# A nanobody against a bacterial immunity protein

Start with a tyrosine. It sits on a helix of our target, an immunity protein from Gammaproteobacteria, and our starting nanobody gathers hydrophobic side chains around its ring.

Here is the target: MIDFKAMIEKERVYDVVSFFAGCTKGIGYPQLDNFFVRYRFNVVSNGELSKVFDEMLRDGVVNFGNKMLVIKGPNWKEPKFVTEKKYGIS

And here is the starting nanobody: EVQLVESGGGLVQPGGSLTLSCAASGFPISGPLMAWYRQAPGKKRELVAFILELGSTAYMDSVKGRFTISRDNAKNSVYLQMNSLRAEDTAVYYCAARNFRRGLESWGQGTLVTVSS

Folding the sequences together gives this model.
């Protein structure tokens, strides 16, 4: 079971977004936003999530796929904490 | 008090066009993610389009190229321009905002779009 609270609190917004985009089907943006609202509200309220996400879209790190899911873009790279299997990631 | 009021729904033939409007009050629409959802009879509500704070937009695949979401901050309104309408677009359309810092979501009453074939 993934410790989303610890992951979202401790990792860069960029890397957390990359993690969700790399999941099997990706993530809907409303669900991604809700994760941050729940566990790290300040990055939503100060506009950081919106700014980081827009930059990641522009840079091809993430993309919108089928059903408007946030998915890997052509420049996506696995976050280090995923490679290290932190927070209960297998 | 936060309110969203949708308008512009109606009966249209396939290939036709409609513009849906969502007038917001109690908050500036420039701050939140703003979205259109729809719900066809017997189906779950689905996300159709959204516009992010910085103006990035996304669309469900079946409406891409036919629908355009836009925001007019001066009128505190969001629009959904729907072109080349198909029977599958028949649904109640809802405007939503995901902005109230505690994950609150405001919804309008919906506006019915019927595309007869």
């Amino acid at each position: 079971m993934i410790d989303f609270k610890a992951m979202i609190e401790k990792e860069r917004v960029y890397d957390v977004v990359s993690f969700f985009a790399g999941c099997t089907k990706g993530i809907g943006y409303p669900q991604l936003d809700n994760f941050f609202v729940r566990y790290r509200f300040n990055v939503v309220s100060n506009g950081e999530l919106s700014k980081v996400f827009d930059e990641m879209l522009r840079d091809g790190v993430v993309n919108f796929g089928n059903k408007m899911l946030v998915i890997k873009g052509p420049n996506w790279k696995e976050p280090k904490f995923v490679t290290e299997k932190k927070y209960g990631i297998s | 008090e936060v309110q969203l009021v949708e308008s512009g729904g109606g009966l249209v033939q396939p290939g036709g066009s409609l513009t849906l409007s969502c007038a917001a009050s109690g908050f500036p629409i420039s701050g939140p993610l703003m979205a259109w959802y729809r719900q066809a009879p017997g189906k779950k509500r689905e996300l159709v389009a959204f516009i992010l704070e910085l103006g990035s937009t996304a669309y469900m695949d079946s409406v891409k190229g036919r629908f355009t979401i836009s925001r007019d901050n001066a009128k505190n309104s969001v629009y959904l321009q729907m072109n080349s309408l198909r029977a599958e677009d028949t649904a109640v359309y809802y405007c939503a905002a995901r902005n109230f810092r505690r994950g609150l979501e405001s919804w309008g009453q919906g506006t019915l779009v019927t595309v007869s074939s």

Every structure and every effect on binding here comes from computation, with no experiment behind it. Numbering runs sequentially along each chain, without an antibody scheme, which makes that tyrosine the target's Tyr29. Each mutant carries replacements in the binder and is compared with the working design, the best so far.

## Around the tyrosine

We begin with L52D in CDR2, where the binder's Leu52 rests against the target's Tyr29 and Phe53. Basically, L52D pushes predicted binding downward. The mutant cannot be placed reliably on the target, plausibly because burying a carboxylate against aromatic rings is costly. Leucine stays.

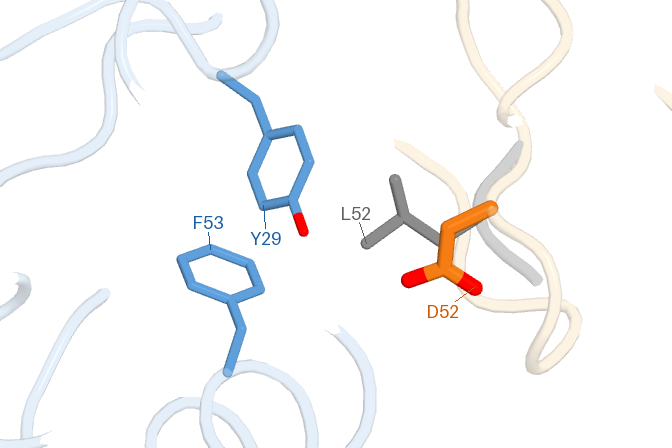
L52D overlaid on the earlier pose, with the old side chain gray, the new one orange, and target Tyr29 and Phe53 blue. Here and below, any dashes link polar atoms that lie close in one sampled model; only those that persist from model to model count as bonds in the text.

L33R changes a CDR1 leucine that also leans on the target's Tyr29. Predicted binding after L33R is stronger, and we adopt it. Arginine keeps the tyrosine contact, probably through its long stem, while its positive tip may suit the target's nearby Asp33.

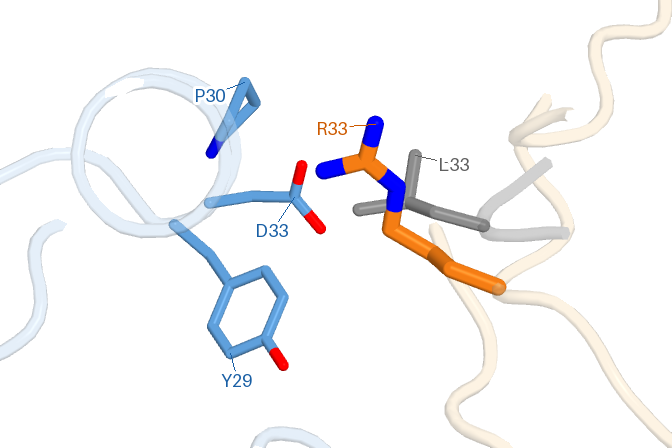
L33R beside target Tyr29, Pro30 and Asp33.

## CDR3 and the helical surface

R33L/F100T restores that leucine and replaces a CDR3 phenylalanine lying against the target's Ser45. Applied to the working design, the pair disfavors modelled binding and is dropped. Leucine still meets target Tyr29, but threonine finds no lasting partner. Binder Asn99 gains a hydrogen bond to target Asp33, and binder Leu104 meets target Val37, evidently without compensating. Losing arginine probably contributes; threonine's share is unknown.

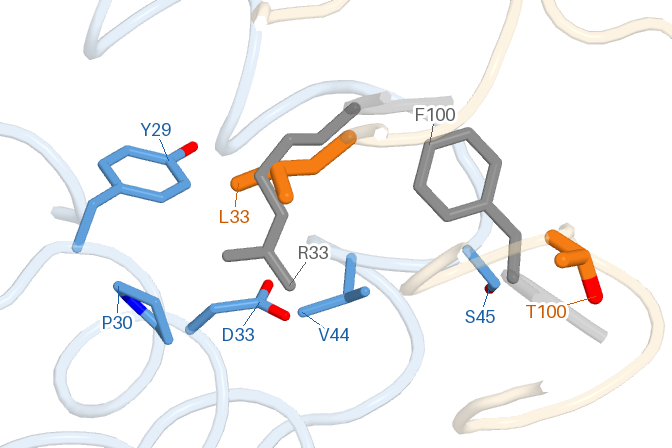
R33L/F100T with target Tyr29, Pro30, Asp33, Val44 and Ser45.

R102S shortens a CDR3 arginine that only grazes the target's Phe41. Basically, predicted binding goes almost nowhere. Serine makes no persistent contact, suggesting that this position contributes little. We keep arginine.

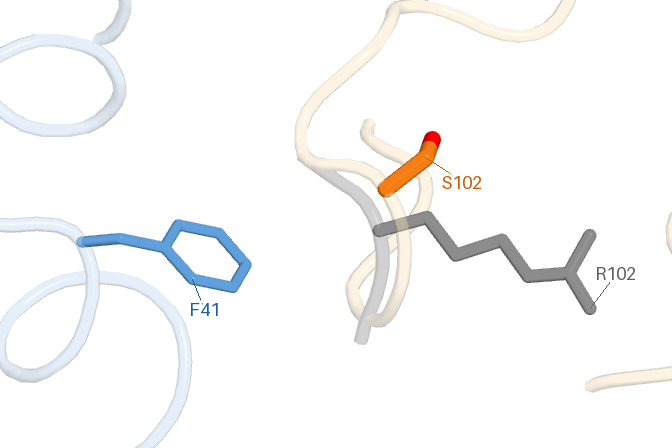
R102S near target Phe41.

F100Q puts an amide in place of the ring on the target's Ser45. Computed binding after F100Q is stronger, so glutamine joins the working design. It brushes the target's Phe41, Val44, Ser45, Gly47 and Ser50, while binder Phe50 loses contact with target Tyr29. This partly polar patch may prefer a smaller, more polar side chain than phenylalanine.

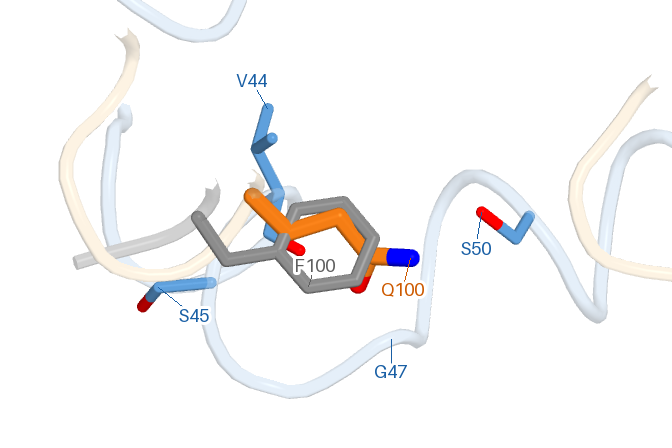
F100Q with target Val44, Ser45, Gly47 and Ser50.

## Along the CDR2 face

E53I replaces a CDR2 glutamate that lies against the target's Ser50 and hydrogen-bonds to it. Applied to the working design, it disfavors predicted binding. Yet isoleucine contacts the target's Gly47, Ser50 and Lys51, and its backbone bonds to that serine. Neighbouring binder residues gain contacts too, although binder Ala58 loses target Met68. Perhaps glutamate's charge is useful near the lysine; the contacts alone don't settle it. Glutamate stays.

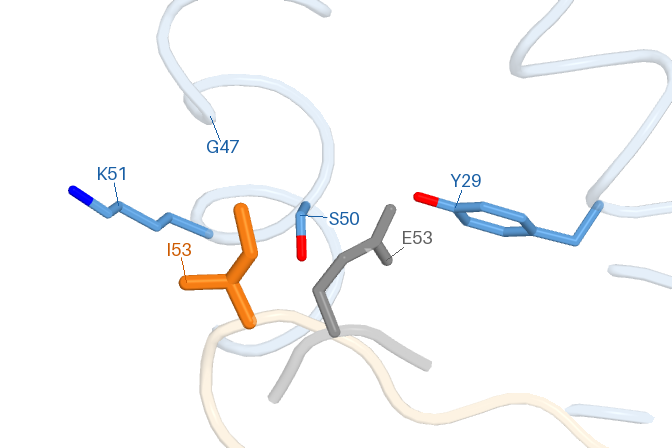
E53I with target Tyr29, Gly47, Ser50 and Lys51.

A58N enlarges a CDR2 alanine tucked against the target's Phe64 and Met68. Basically, it pushes modelled binding sharply downward. No dependable arrangement emerges, and I suspect the amide is too large and polar for this hydrophobic strand surface. We retain alanine.

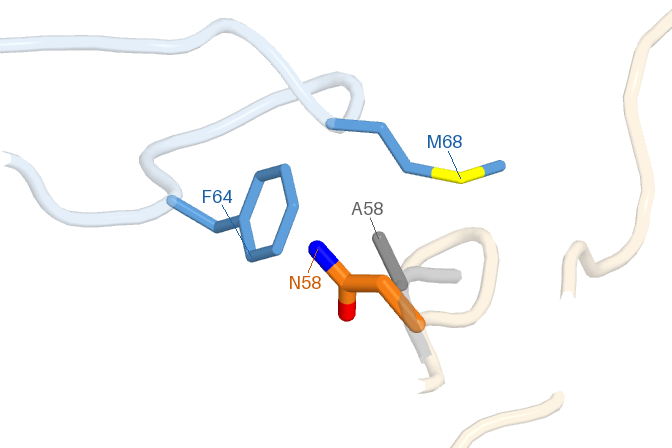
A58N beside target Phe64 and Met68.

L54K/R101V changes a CDR2 leucine resting on the target's Asp54 and a CDR3 arginine skimming its Phe41 and Ser45. Predicted binding afterwards is much weaker, and we take neither. Lysine lies against the aspartate without a salt bridge, valine grazes the phenylalanine, and binder Glu53 loses its hydrogen bond to target Ser50. Neighbouring opposite charges need not pair up, though we cannot assign the loss to either replacement.

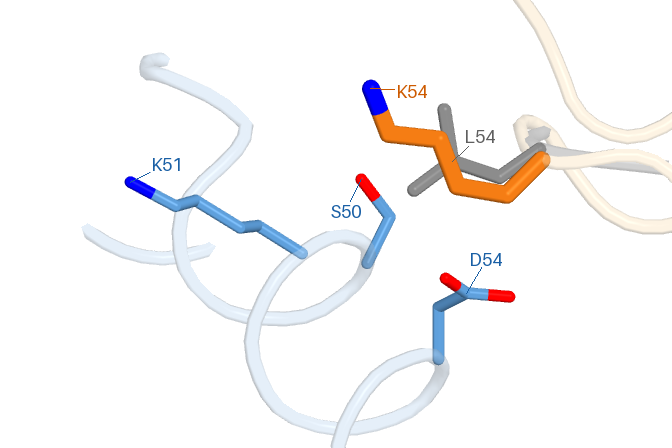
L54K with target Ser50, Lys51 and Asp54.

Y59W enlarges a CDR2 tyrosine that just reaches the target's Met68. Applied to the working design, it disfavors computed binding, so tyrosine remains. Tryptophan makes the same faint contact, leaving the decline unexplained.

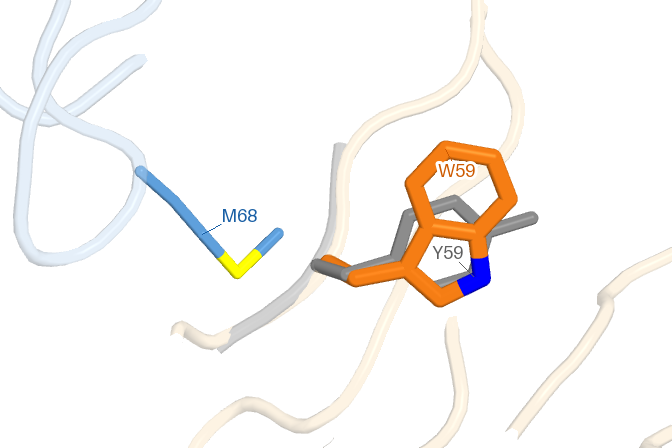
Y59W near target Met68.

L54N revisits the leucine on the target's Asp54, this time alone. Basically, it pushes predicted binding far downward, and we discard it. The complex has no well-defined geometry. Despite the acidic neighbour, leucine's nonpolar bulk may be what fits against this helix.

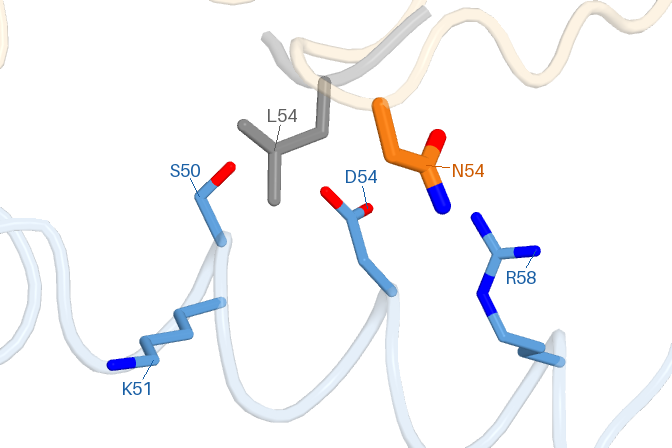
L54N with target Ser50, Lys51, Asp54 and Arg58.

## Across the CDR3 loop

In R98T/G103W, the binder's arginine starts with a salt bridge to target Asp33 and a hydrogen bond to target Asn34, while its glycine skims target Phe41. Modelled binding after the pair is much weaker, so both are rejected. The mutant has no trustworthy placement. Losing the charge pair could be responsible, as could crowding by tryptophan.

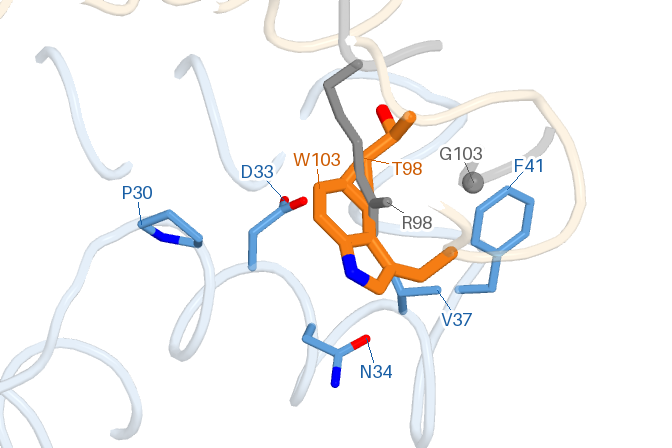
R98T/G103W with target Pro30, Asp33, Asn34, Val37 and Phe41.

Q100H replaces the glutamine that brushes the patch around the target's Val44 and Ser45. Applied to the working design, it is predicted to be roughly binding-neutral. Histidine settles against the valine, suggesting that another polar side chain of similar size will serve. We carry on with glutamine.

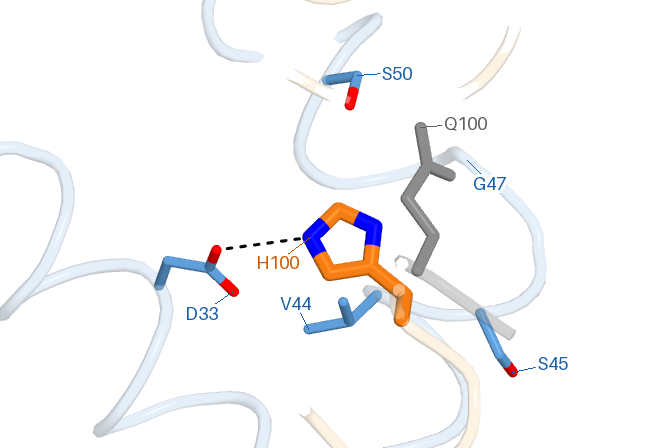
Q100H with target Asp33, Val44, Ser45, Gly47 and Ser50.

## The rim of the interface

P32A/E105Q changes a CDR1 proline and a CDR3 glutamate, neither in lasting contact with the target. Basically, the pair pushes predicted binding upward, and both go forward. The new residues also stay clear of the target, but binder Phe50 regains target Tyr29. Altered loop shape or charge might act indirectly; we cannot separate the two replacements.

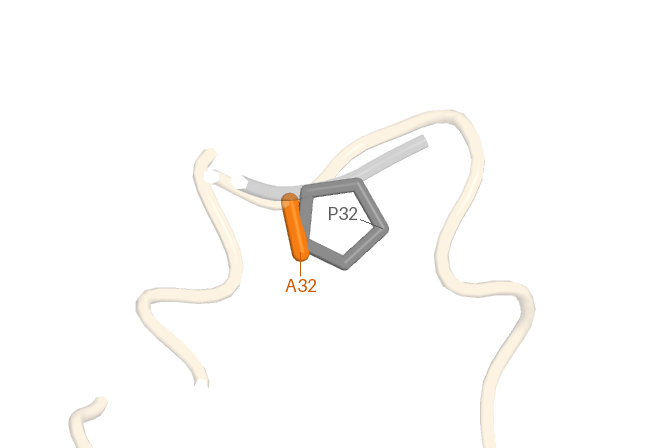
P32A, with no target residue close enough to draw.

S56Y puts a large ring in CDR2, where serine lightly touches the target's Asp54 and Leu57. Computed binding after S56Y is far weaker. No convincing complex results, perhaps because tyrosine has too little room beside the helix. Serine stays.

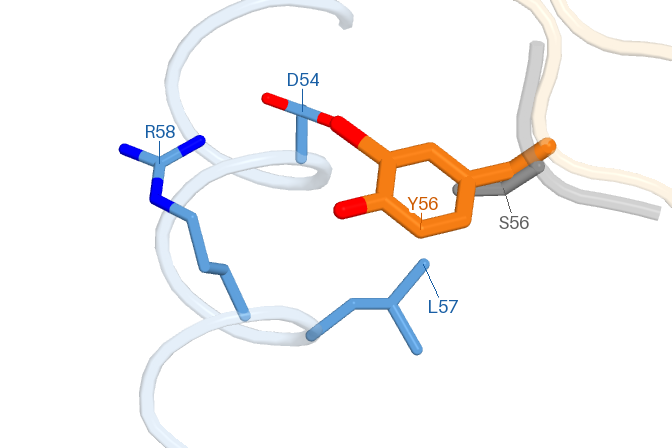
S56Y with target Asp54, Leu57 and Arg58.

G103P replaces the CDR3 glycine that skims the target's Phe41. Applied to the working design, it favors predicted binding, and we keep it. Proline lightly touches target Val37 and Phe41, while the hydrogen bonds from binder Glu53 to target Ser50 and binder Arg98 to target Asn34 disappear. Those contacts hardly explain a gain; proline may stiffen the loop in a useful shape.

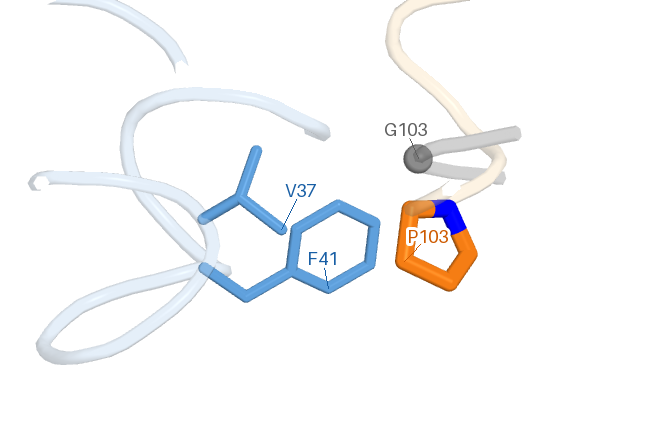
G103P beside target Val37 and Phe41.

## The aromatic cluster and the helical patch

F50N replaces a CDR2 ring nestled among the target's Tyr29, Phe64 and Met68. Basically, it pushes modelled binding steeply downward, so phenylalanine remains. The mutant's position on the target becomes uncertain, probably because a short amide cannot fill the hydrophobic space between helix and strand.

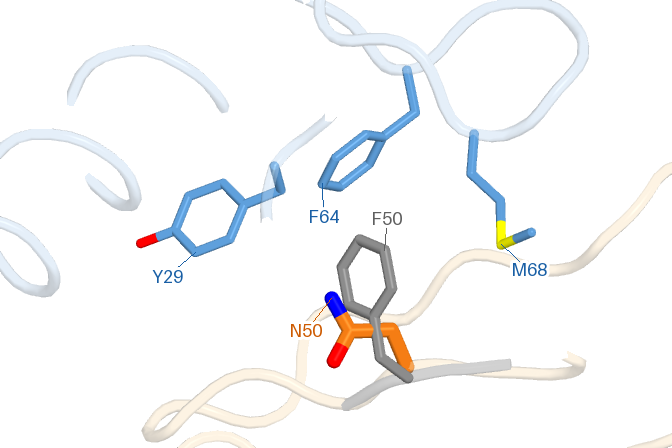
F50N overlaid on the earlier pose, with target Tyr29, Phe64 and Met68.

Q100F returns the original ring to CDR3, where glutamine now rests on the target's Val44. Predicted binding after Q100F is much weaker, and glutamine stays. Phenylalanine lies against target Ser45 again, and binder Pro103 presses closer to target Phe41. The swap has now run in both directions, and both suggest that this patch prefers the more polar residue.

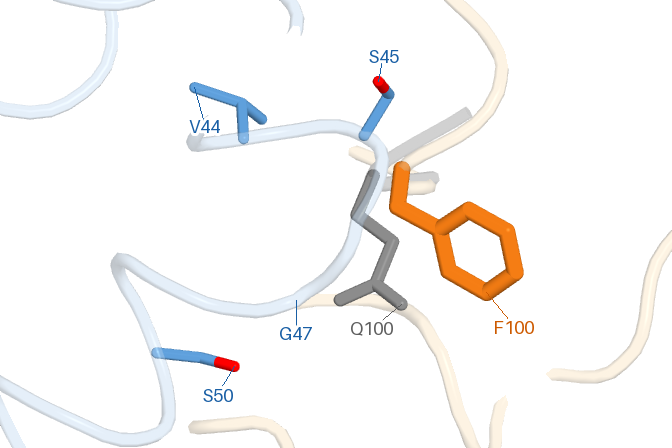
Q100F with target Val44, Ser45, Gly47 and Ser50.

## The whole interface

The best design carries P32A/L33R/F100Q/G103P/E105Q. It is predicted to bind far better than the starting nanobody, and its interface is modelled with confidence.

Here is its sequence: EVQLVESGGGLVQPGGSLTLSCAASGFPISGARMAWYRQAPGKKRELVAFILELGSTAYMDSVKGRFTISRDNAKNSVYLQMNSLRAEDTAVYYCAARNQRRPLQSWGQGTLVTVSS

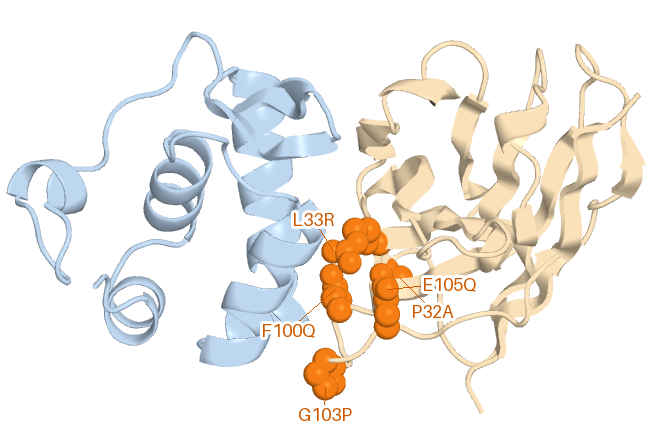
The final complex, with the target pale blue, the binder pale orange, and side chains that differ from the start as orange spheres.

So what does this target want? The predictions favor a hydrophobic centre: an aromatic ring at binder position 50 against target Tyr29, Phe64 and Met68, leucine at 52 against target Tyr29 and Phe53, and a small alanine at 58 against the strand. From the binder's framework, Leu47 meets target Met68, and Asp61 hydrogen-bonds to the backbone of target Lys67.

Around that centre, they favor arginines at binder positions 33 and 98, both forming salt bridges with target Asp33 in the final model. In CDR2, they prefer glutamate at 53 and leucine at 54. In CDR3, they prefer glutamine or histidine at 100, against target Val44, and proline at 103. The binder's Ala32 and Gln105 are supported only as a pair.

They disfavor short polar side chains at binder positions 50, 52, 54 and 58, and added aromatic bulk at 56 and 59 or phenylalanine at 100. Above all, they favor chemistry that matches each patch, since added contacts alone do not reliably improve predicted binding.